The target is a glutaredoxin domain-containing protein from the Terrabacteria group.

Target sequence: MQLGPVITMFGRTRYCPDVTRARTRLAEHGLTWIEHDVEADPSAAERMRALTGRSNVPTLLIGEAVLVEPSVAAIDATLDAAGLLHDQGTARIEPS

Starting binder sequence: MTAAERIIFTDATYVYFMYENDLMSDEEFLEPMALFEEIGANSPMLQELIKRFREYFERRRAQ

The two are predicted to dock like this:
């Protein structure tokens, strides 16, 4: 289990360039996340709309932050503010 | 293969499959390839994979 705030992504399995960018950036940071496919799971789509008022993917939940179709820069800034960027790539094996 | 490389590889292979099977148009194919080149810039394996996919695209269009 990743230490720190849980990351959730509302995305879709059908190719979407913005979802691919978001997944890739999280993986580059060595992070893991819970992903919901809003096309395959109607309750996930409803949950995303309840949170954001929109149907747009990707939508990321990082701690208390809700990011709708974020840029890579916005993802990085939010991860940094949430304390997820420190030692994530090499320190993810450090239990505490 | 890194987790980031695996994500890109999976999407690129899926887009190639869709195009090869006429489930994606010529116009829909090129933009994903450019994205994958950009986000996979530091992966020689992915650059070679994408190059091969683009070569197939060009051969198919030349027919």
């Amino acid at each position: 289990m990743q230490l720190g705030p849980v990351i959730t992504m509302f995305g879709r399995t059908r190719y979407c360039p913005d979802v691919t960018r978001a997944r890739t950036r999280l993986a580059e940071h060595g992070l893991t996340w819970i992903e919901h496919d809003v096309e395959a799971d109607p309750s996930a789509a409803e949950r995303m709309r309840a949170l954001t008022g929109r149907s747009n993917v990707p939508t990321l939940l990082i701690g208390e932050a809700v990011l709708v179709e974020p840029s890579v820069a916005a993802i990085d800034a939010t991860l940094d503010a949430a304390g997820l960027l420190h030692d994530q790539g090499t320190a993810r094996i450090e239990p505490s | 293969m890194t987790a980031a490389e695996r994500i890109i590889f999976t999407d690129a292979t899926y887009v190639y499959f869709m195009y090869e099977n006429d489930l994606m148009s010529d116009e829909e194919f090129l933009e994903p390839m450019a994205l994958f080149e950009e986000i996979g810039a530091n992966s020689p394996m992915l650059q070679e994979l994408i190059k091969r996919f683009r070569e197939y695209f060009e051969r198919r269009r030349a027919q």

Every structure and every effect on binding described here is computed by a prediction model; none has been measured in a laboratory.

## Trial 1: Y14Q

The first candidate changes Y14 on helix 1 of the binder, swapping a large aromatic side chain for a smaller, polar glutamine. In the starting design, Y14 has no lasting contact with the target. I need a binder at least as good as the running best, which for now is the starting design. Does the Y14Q variant clear that bar?

Result: Yes, and it is predicted to surpass it. Y14Q is carried forward. The new Q14 only grazes T13, a target loop residue, so the modelled contacts explain little of the gain. Perhaps a polar side chain simply suits this spot better than a bulky ring with nothing to hold.

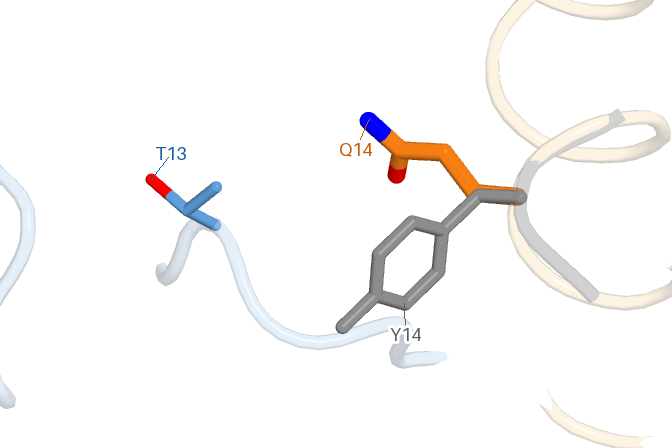
Close-up of Y14Q near target T13, with the old side chain in gray, the new one in orange and the target's residue in blue. The close-ups each come from a single predicted structure, whose polar contacts are dashed; the discussion ignores those that don't recur across predictions.

## Trial 2: L35H

L35 sits on helix 2 of the binder, where its greasy side chain lies against target P17. The mutation puts histidine there, which is more polar and carries a ring. Is L35H likely to strengthen binding?

Result: No, it probably weakens it, and by a large margin in the prediction. The running best keeps L35. H35 still rests against P17, so the contact itself survives. A likely reason is that histidine is a poorer hydrophobic partner for proline than leucine is.

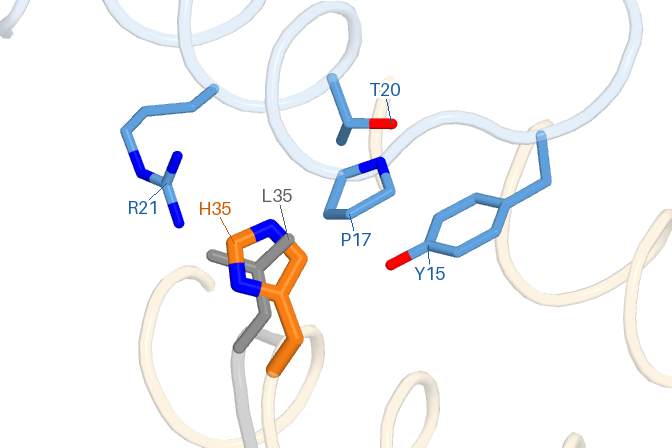
Close-up of L35H with target residues Y15, P17, T20 and R21.

## Trial 3: F36Y

Next to L35 on helix 2 is F36, whose ring is in contact with the ring of target Y15. Tyrosine has nearly the same shape as phenylalanine but adds a hydroxyl group. Would F36Y make the binder better?

Result: Probably not; it looks far worse in the prediction, and F36 stays. Y36 still meets target Y15, so the listed contacts do not explain the drop. One possibility is that the extra hydroxyl is unwelcome in a spot that suits a purely hydrophobic ring.

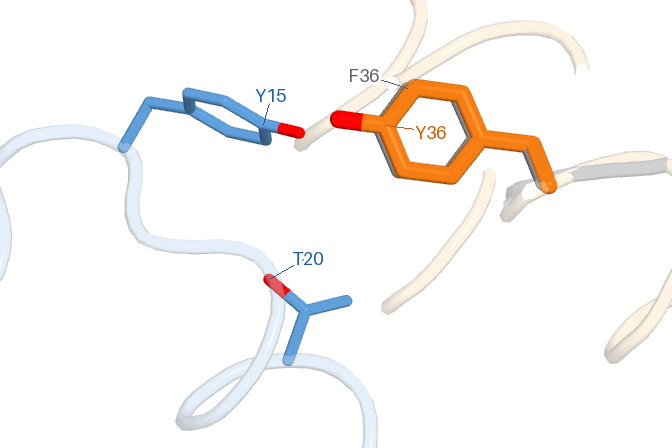
Close-up of F36Y with target residues Y15 and T20.

## Trial 4: E38Y

E38, also on helix 2, is negatively charged and forms a salt bridge with the positively charged R21 on a target helix. The mutation replaces it with tyrosine, which is aromatic and uncharged. Choose one label for E38Y: beneficial, detrimental, or neutral.

Result: Detrimental, with a large predicted loss. The running best keeps E38. Y38 makes no lasting contact with the target, and the salt bridge is gone. Losing that charge pairing is the likely cause.

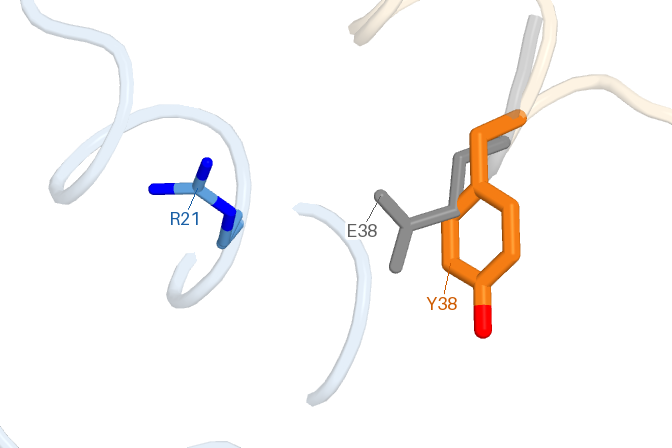
Close-up of E38Y with target residue R21.

## Trial 5: A3S + V15T + F36E

This candidate carries three mutations. On helix 1, A3 only brushes target A27, while V15 sits against target Y15. On helix 2, F36 also presses on Y15. The changes make all three positions more polar, and F36E adds a negative charge. I need a binder at least as good as the running best. Does the A3S + V15T + F36E variant clear that bar?

Result: No, it is predicted to fall far short, so none of the three is kept. The model does not settle on a reliable placement for this complex, which leaves no new contacts to read. Trading hydrophobic surface near Y15 for polar groups may be the trouble, but the blame cannot be divided among the three.

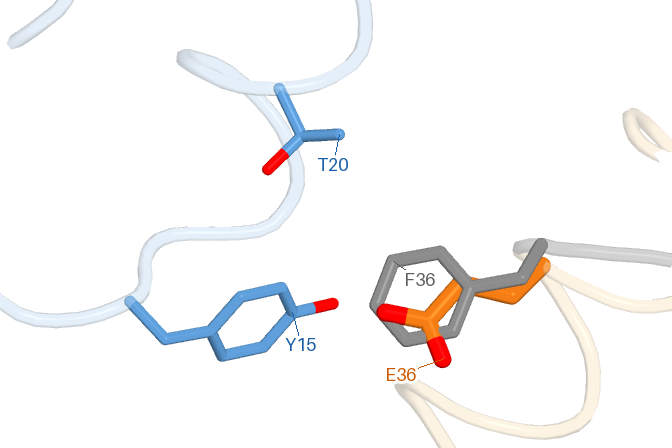
Close-up of F36E, laid onto the earlier design's pose, with target residues Y15 and T20.

## Trial 6: E38H

Here is position 38 again, with E38 still paired with target R21 through a salt bridge. Histidine is polar and can carry a positive charge, but never a negative one. Is E38H likely to strengthen binding?

Result: No, it probably weakens it, again by a large predicted margin. E38 stays in the running best. H38 has no steady partner on the target. As with tyrosine, the likely problem is the missing negative charge opposite R21.

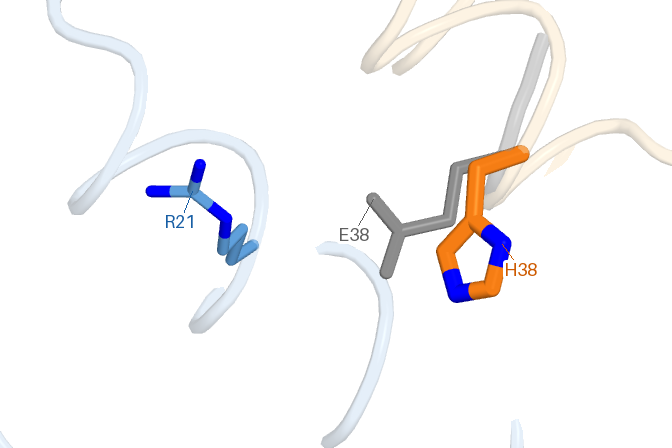
Close-up of E38H with target residue R21.

## Trial 7: D11E

D11 lies on helix 1 of the binder and does two jobs: it hydrogen-bonds to and rests against target T20, and it forms a salt bridge with target R23. Glutamate keeps the negative charge on a slightly longer side chain. Would D11E make the binder better?

Result: Probably, yes; the prediction ranks it higher, and E11 joins Q14 in the running best. E11 keeps every contact that D11 had. Elsewhere, the binder's L35 now also touches T20. That small addition may contribute, but the contacts at position 11 do not themselves account for the gain.

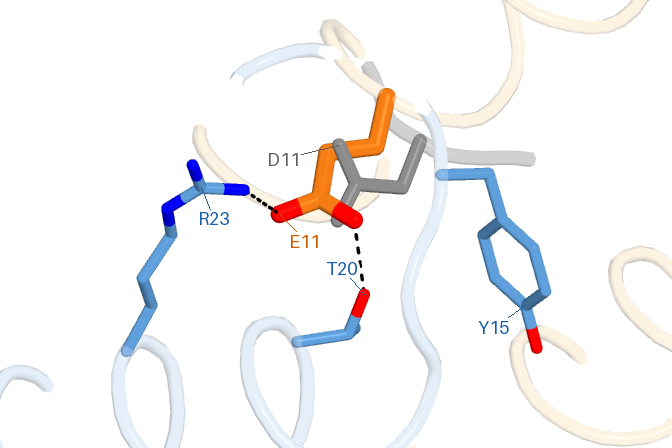
Close-up of D11E with target residues Y15, T20 and R23.

## Trial 8: I7F

I7, near the start of helix 1, nestles against three target residues: R23 and T24 on a helix, and W33 in a loop. Phenylalanine is also hydrophobic, but it is larger and has a flat ring. Choose one label for I7F: beneficial, detrimental, or neutral.

Result: Detrimental, with a large predicted loss, so I7 remains. The model finds no dependable arrangement of the two proteins, and new contacts cannot be described. The bigger ring may not fit where isoleucine does.

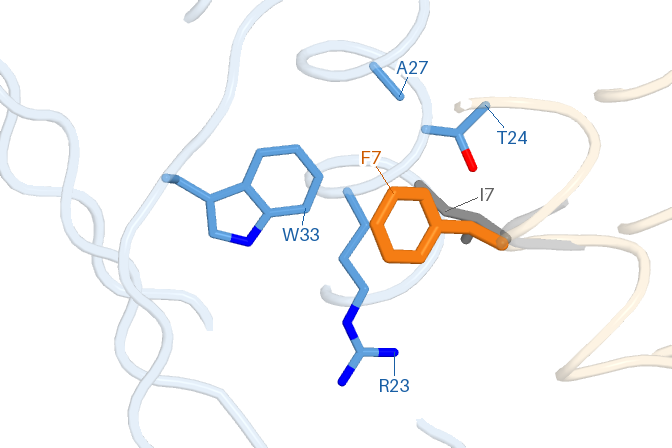
Close-up of I7F with target residues R23, T24, A27 and W33.

## Trial 9: K51R

K51 is on helix 3 of the binder and has no steady contact with the target. Arginine keeps the positive charge. I need a binder at least as good as the running best. Does the K51R variant clear that bar?

Result: Yes, it is predicted to match it, with about the same standing. As it brings no clear gain, it is not carried forward, and K51 stays. R51 has no steady target contact either, which fits a like-for-like change away from the interface.

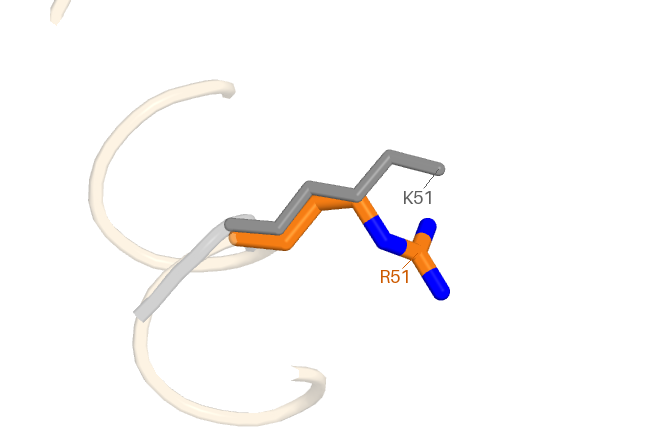
Close-up of K51R, with no target residue near enough to be drawn.

## Trial 10: A4E + Q14L + I39F

Three mutations arrive together. A4 on helix 1 lightly touches target T24, A27 and E28; Q14, on the same helix, grazes target T13; and I39 on helix 2 rests against target R21 and T24. The candidate gains a negative charge at 4, a greasy side chain at 14 and a bulky ring at 39. Is A4E + Q14L + I39F likely to strengthen binding?

Result: No, it probably weakens it, and the predicted drop is large. The running best is unchanged. With no trustworthy pose, there are no new contacts to compare. E4 would bring a negative charge towards target E28, which could hurt, but this trial cannot show which mutation matters most.

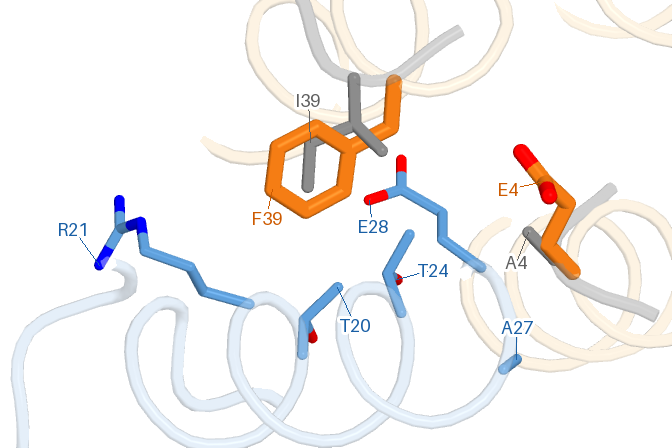
Close-up of I39F and A4E with target residues T20, R21, T24, A27 and E28.

## Trial 11: E31W

E31 is at the edge of the contact area on helix 2, with only light touches to target Y15 and P17. Tryptophan is much larger, aromatic and uncharged. Would E31W make the binder better?

Result: Probably not; it looks far worse in the prediction, and E31 stays. The model cannot place this complex with any assurance, so what W31 would touch is unknown. Its bulk may be too much for this spot.

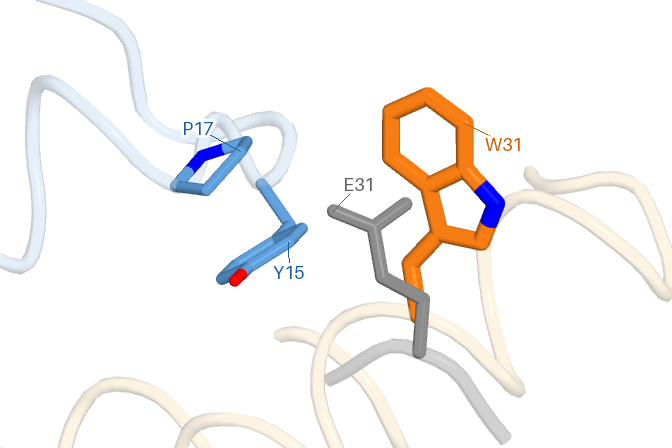
Close-up of E31W with target residues Y15 and P17.

## Trial 12: E11D + P32A + I39L

E11 hydrogen-bonds to target T20 and pairs with target R23. On helix 2, P32 sits against target Y15, and I39 against target R21 and T24. This candidate returns position 11 to aspartate, trims proline to alanine and swaps isoleucine for its isomer leucine. Choose one label for E11D + P32A + I39L: beneficial, detrimental, or neutral.

Result: Beneficial, by prediction, and all three mutations are carried forward. D11 keeps its bonds to T20 and R23 and adds contact with Y15, while A32 and L39 hold the same partners as before. The Q14 side chain now hydrogen-bonds to the backbone of target T13 and Y15 and lies against R14. L35, meanwhile, loses contact with Y15, T20 and R21. The new Q14 bonds may outweigh those losses, but no single mutation can be credited.

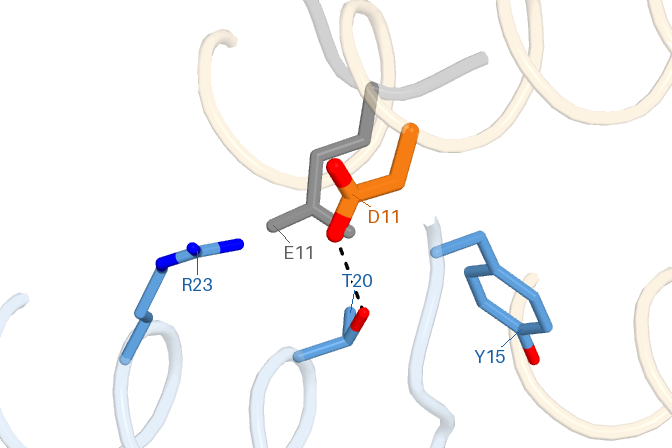
Close-up of E11D with target residues Y15, T20 and R23.

## Trial 13: I8A + M24F + L35V

I8 on helix 1 presses on target T24, M24 in a binder loop lightly touches target Y15, and L35 on helix 2 rests on target P17. The candidate shortens the first and last and puts an aromatic ring in the middle one. I need a binder at least as good as the running best. Does the I8A + M24F + L35V variant clear that bar?

Result: No, it is predicted to fall short, and the running best stands. F24 settles against Y15, V35 reaches both P17 and R21, and I7 picks up T24, yet A8 hardly meets T24 any more. That lost hydrophobic contact may outweigh the gains, though the three changes are not separated.

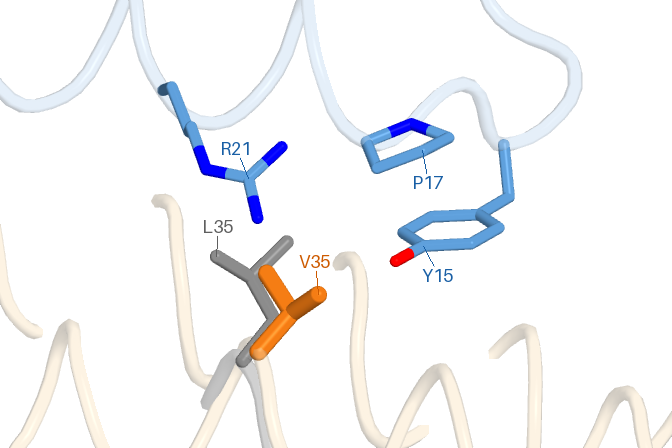
Close-up of L35V with target residues Y15, P17 and R21.

## Trial 14: V15N

V15 on helix 1 lies against target Y15. Asparagine is similar in size but strongly polar. Is V15N likely to strengthen binding?

Result: No, it probably weakens it, with a large predicted loss, so V15 stays. N15 still touches Y15, but its neighbors shift: D11 loses contact with Y15, and Q14 loses its hydrogen bond to T13 and its contact with R14. New contacts from L35 to R21 and F36 to T20 do not make up for this. Polarity in a hydrophobic spot is the likely fault.

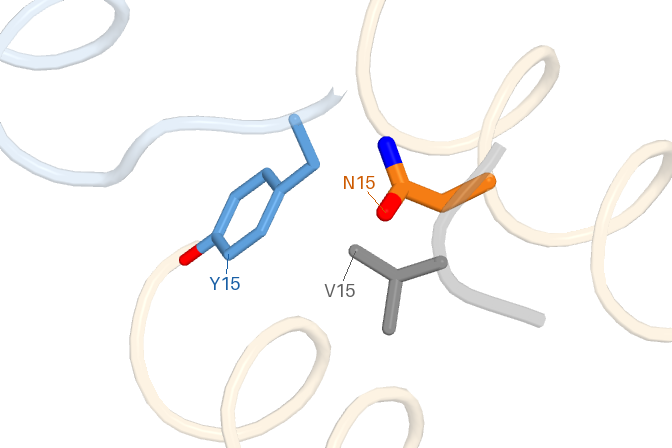
Close-up of V15N with target residue Y15.

## Trial 15: V15T

The same V15, still against target Y15, now becomes threonine, which is close to valine in shape but carries a hydroxyl. Would V15T make the binder better?

Result: Probably not; it looks worse in the prediction, and V15 is retained. T15 has only a faint contact with Y15. D11 also loses touch with Y15, and Q14 with both R14 and Y15. Since the shapes are so alike, the added polarity is again the likely reason.

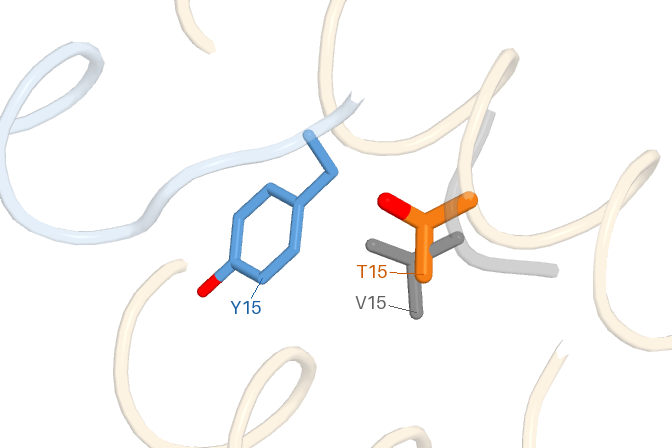
Close-up of V15T with target residue Y15.

## Trial 16: Q14L

In the running best, the Q14 side chain hydrogen-bonds to the backbone of target T13 and Y15 and rests against R14 and Y15. Leucine is about as large but cannot form hydrogen bonds through its side chain. Choose one label for Q14L: beneficial, detrimental, or neutral.

Result: Detrimental, according to the prediction, and Q14 stays. L14 keeps only its contact with Y15. The lost hydrogen bonds are the likely cause.

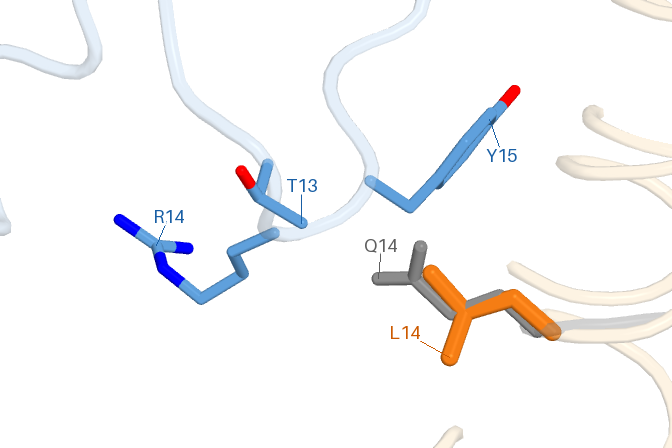
Close-up of Q14L with target residues T13, R14 and Y15.

## The overall best

The best design is the one that emerges from trial 12. It differs from the start by Y14Q, P32A and I39L, with position 11 back at its original aspartate, and it is predicted to be far better than the starting design.

Final binder sequence: MTAAERIIFTDATQVYFMYENDLMSDEEFLEAMALFEELGANSPMLQELIKRFREYFERRRAQ

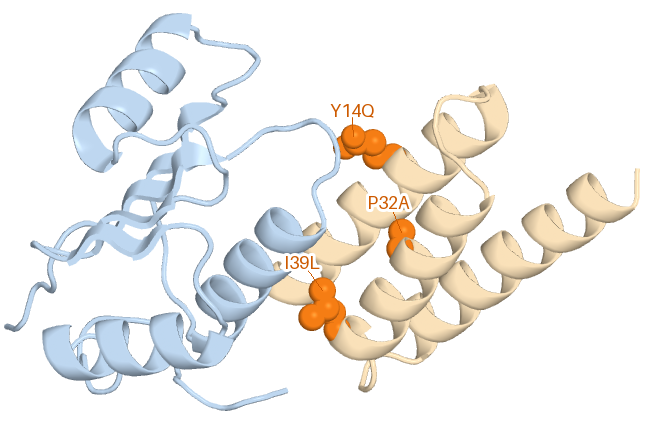
The whole final complex, with the target in pale blue, the binder in pale orange and the side chains that differ from the start as orange spheres.

## What this target wants from a binder

The predictions favor two binder helices that combine a hydrophobic core with a few well-placed polar contacts. Around target Y15, they favor valine at 15 and phenylalanine at 36; polar replacements at 15 and even a lone added hydroxyl at 36 are predicted to hurt. Leucine suits 35, beside P17: histidine fares badly there, while valine was tried only alongside other changes.

Charge matters opposite the target's arginines. Position 38 needs its glutamate to pair with R21, as neither uncharged tyrosine nor histidine does the job. Position 11 needs an acid for T20 and R23, and both aspartate and glutamate appear in improved designs. At 14, glutamine is favored for its hydrogen bonds to the target's loop backbone.

Isoleucine is favored at 7, where phenylalanine is predicted to fail, and probably at 8, though alanine there came with other mutations. Position 39 accepts isoleucine or leucine, and 32 accepts proline or alanine; whether either change helps by itself is unknown. Large aromatic side chains are best avoided at 7 and 31, and perhaps at 39. Position 51 lies outside the interface, and swapping one positive charge for another there is predicted to change little.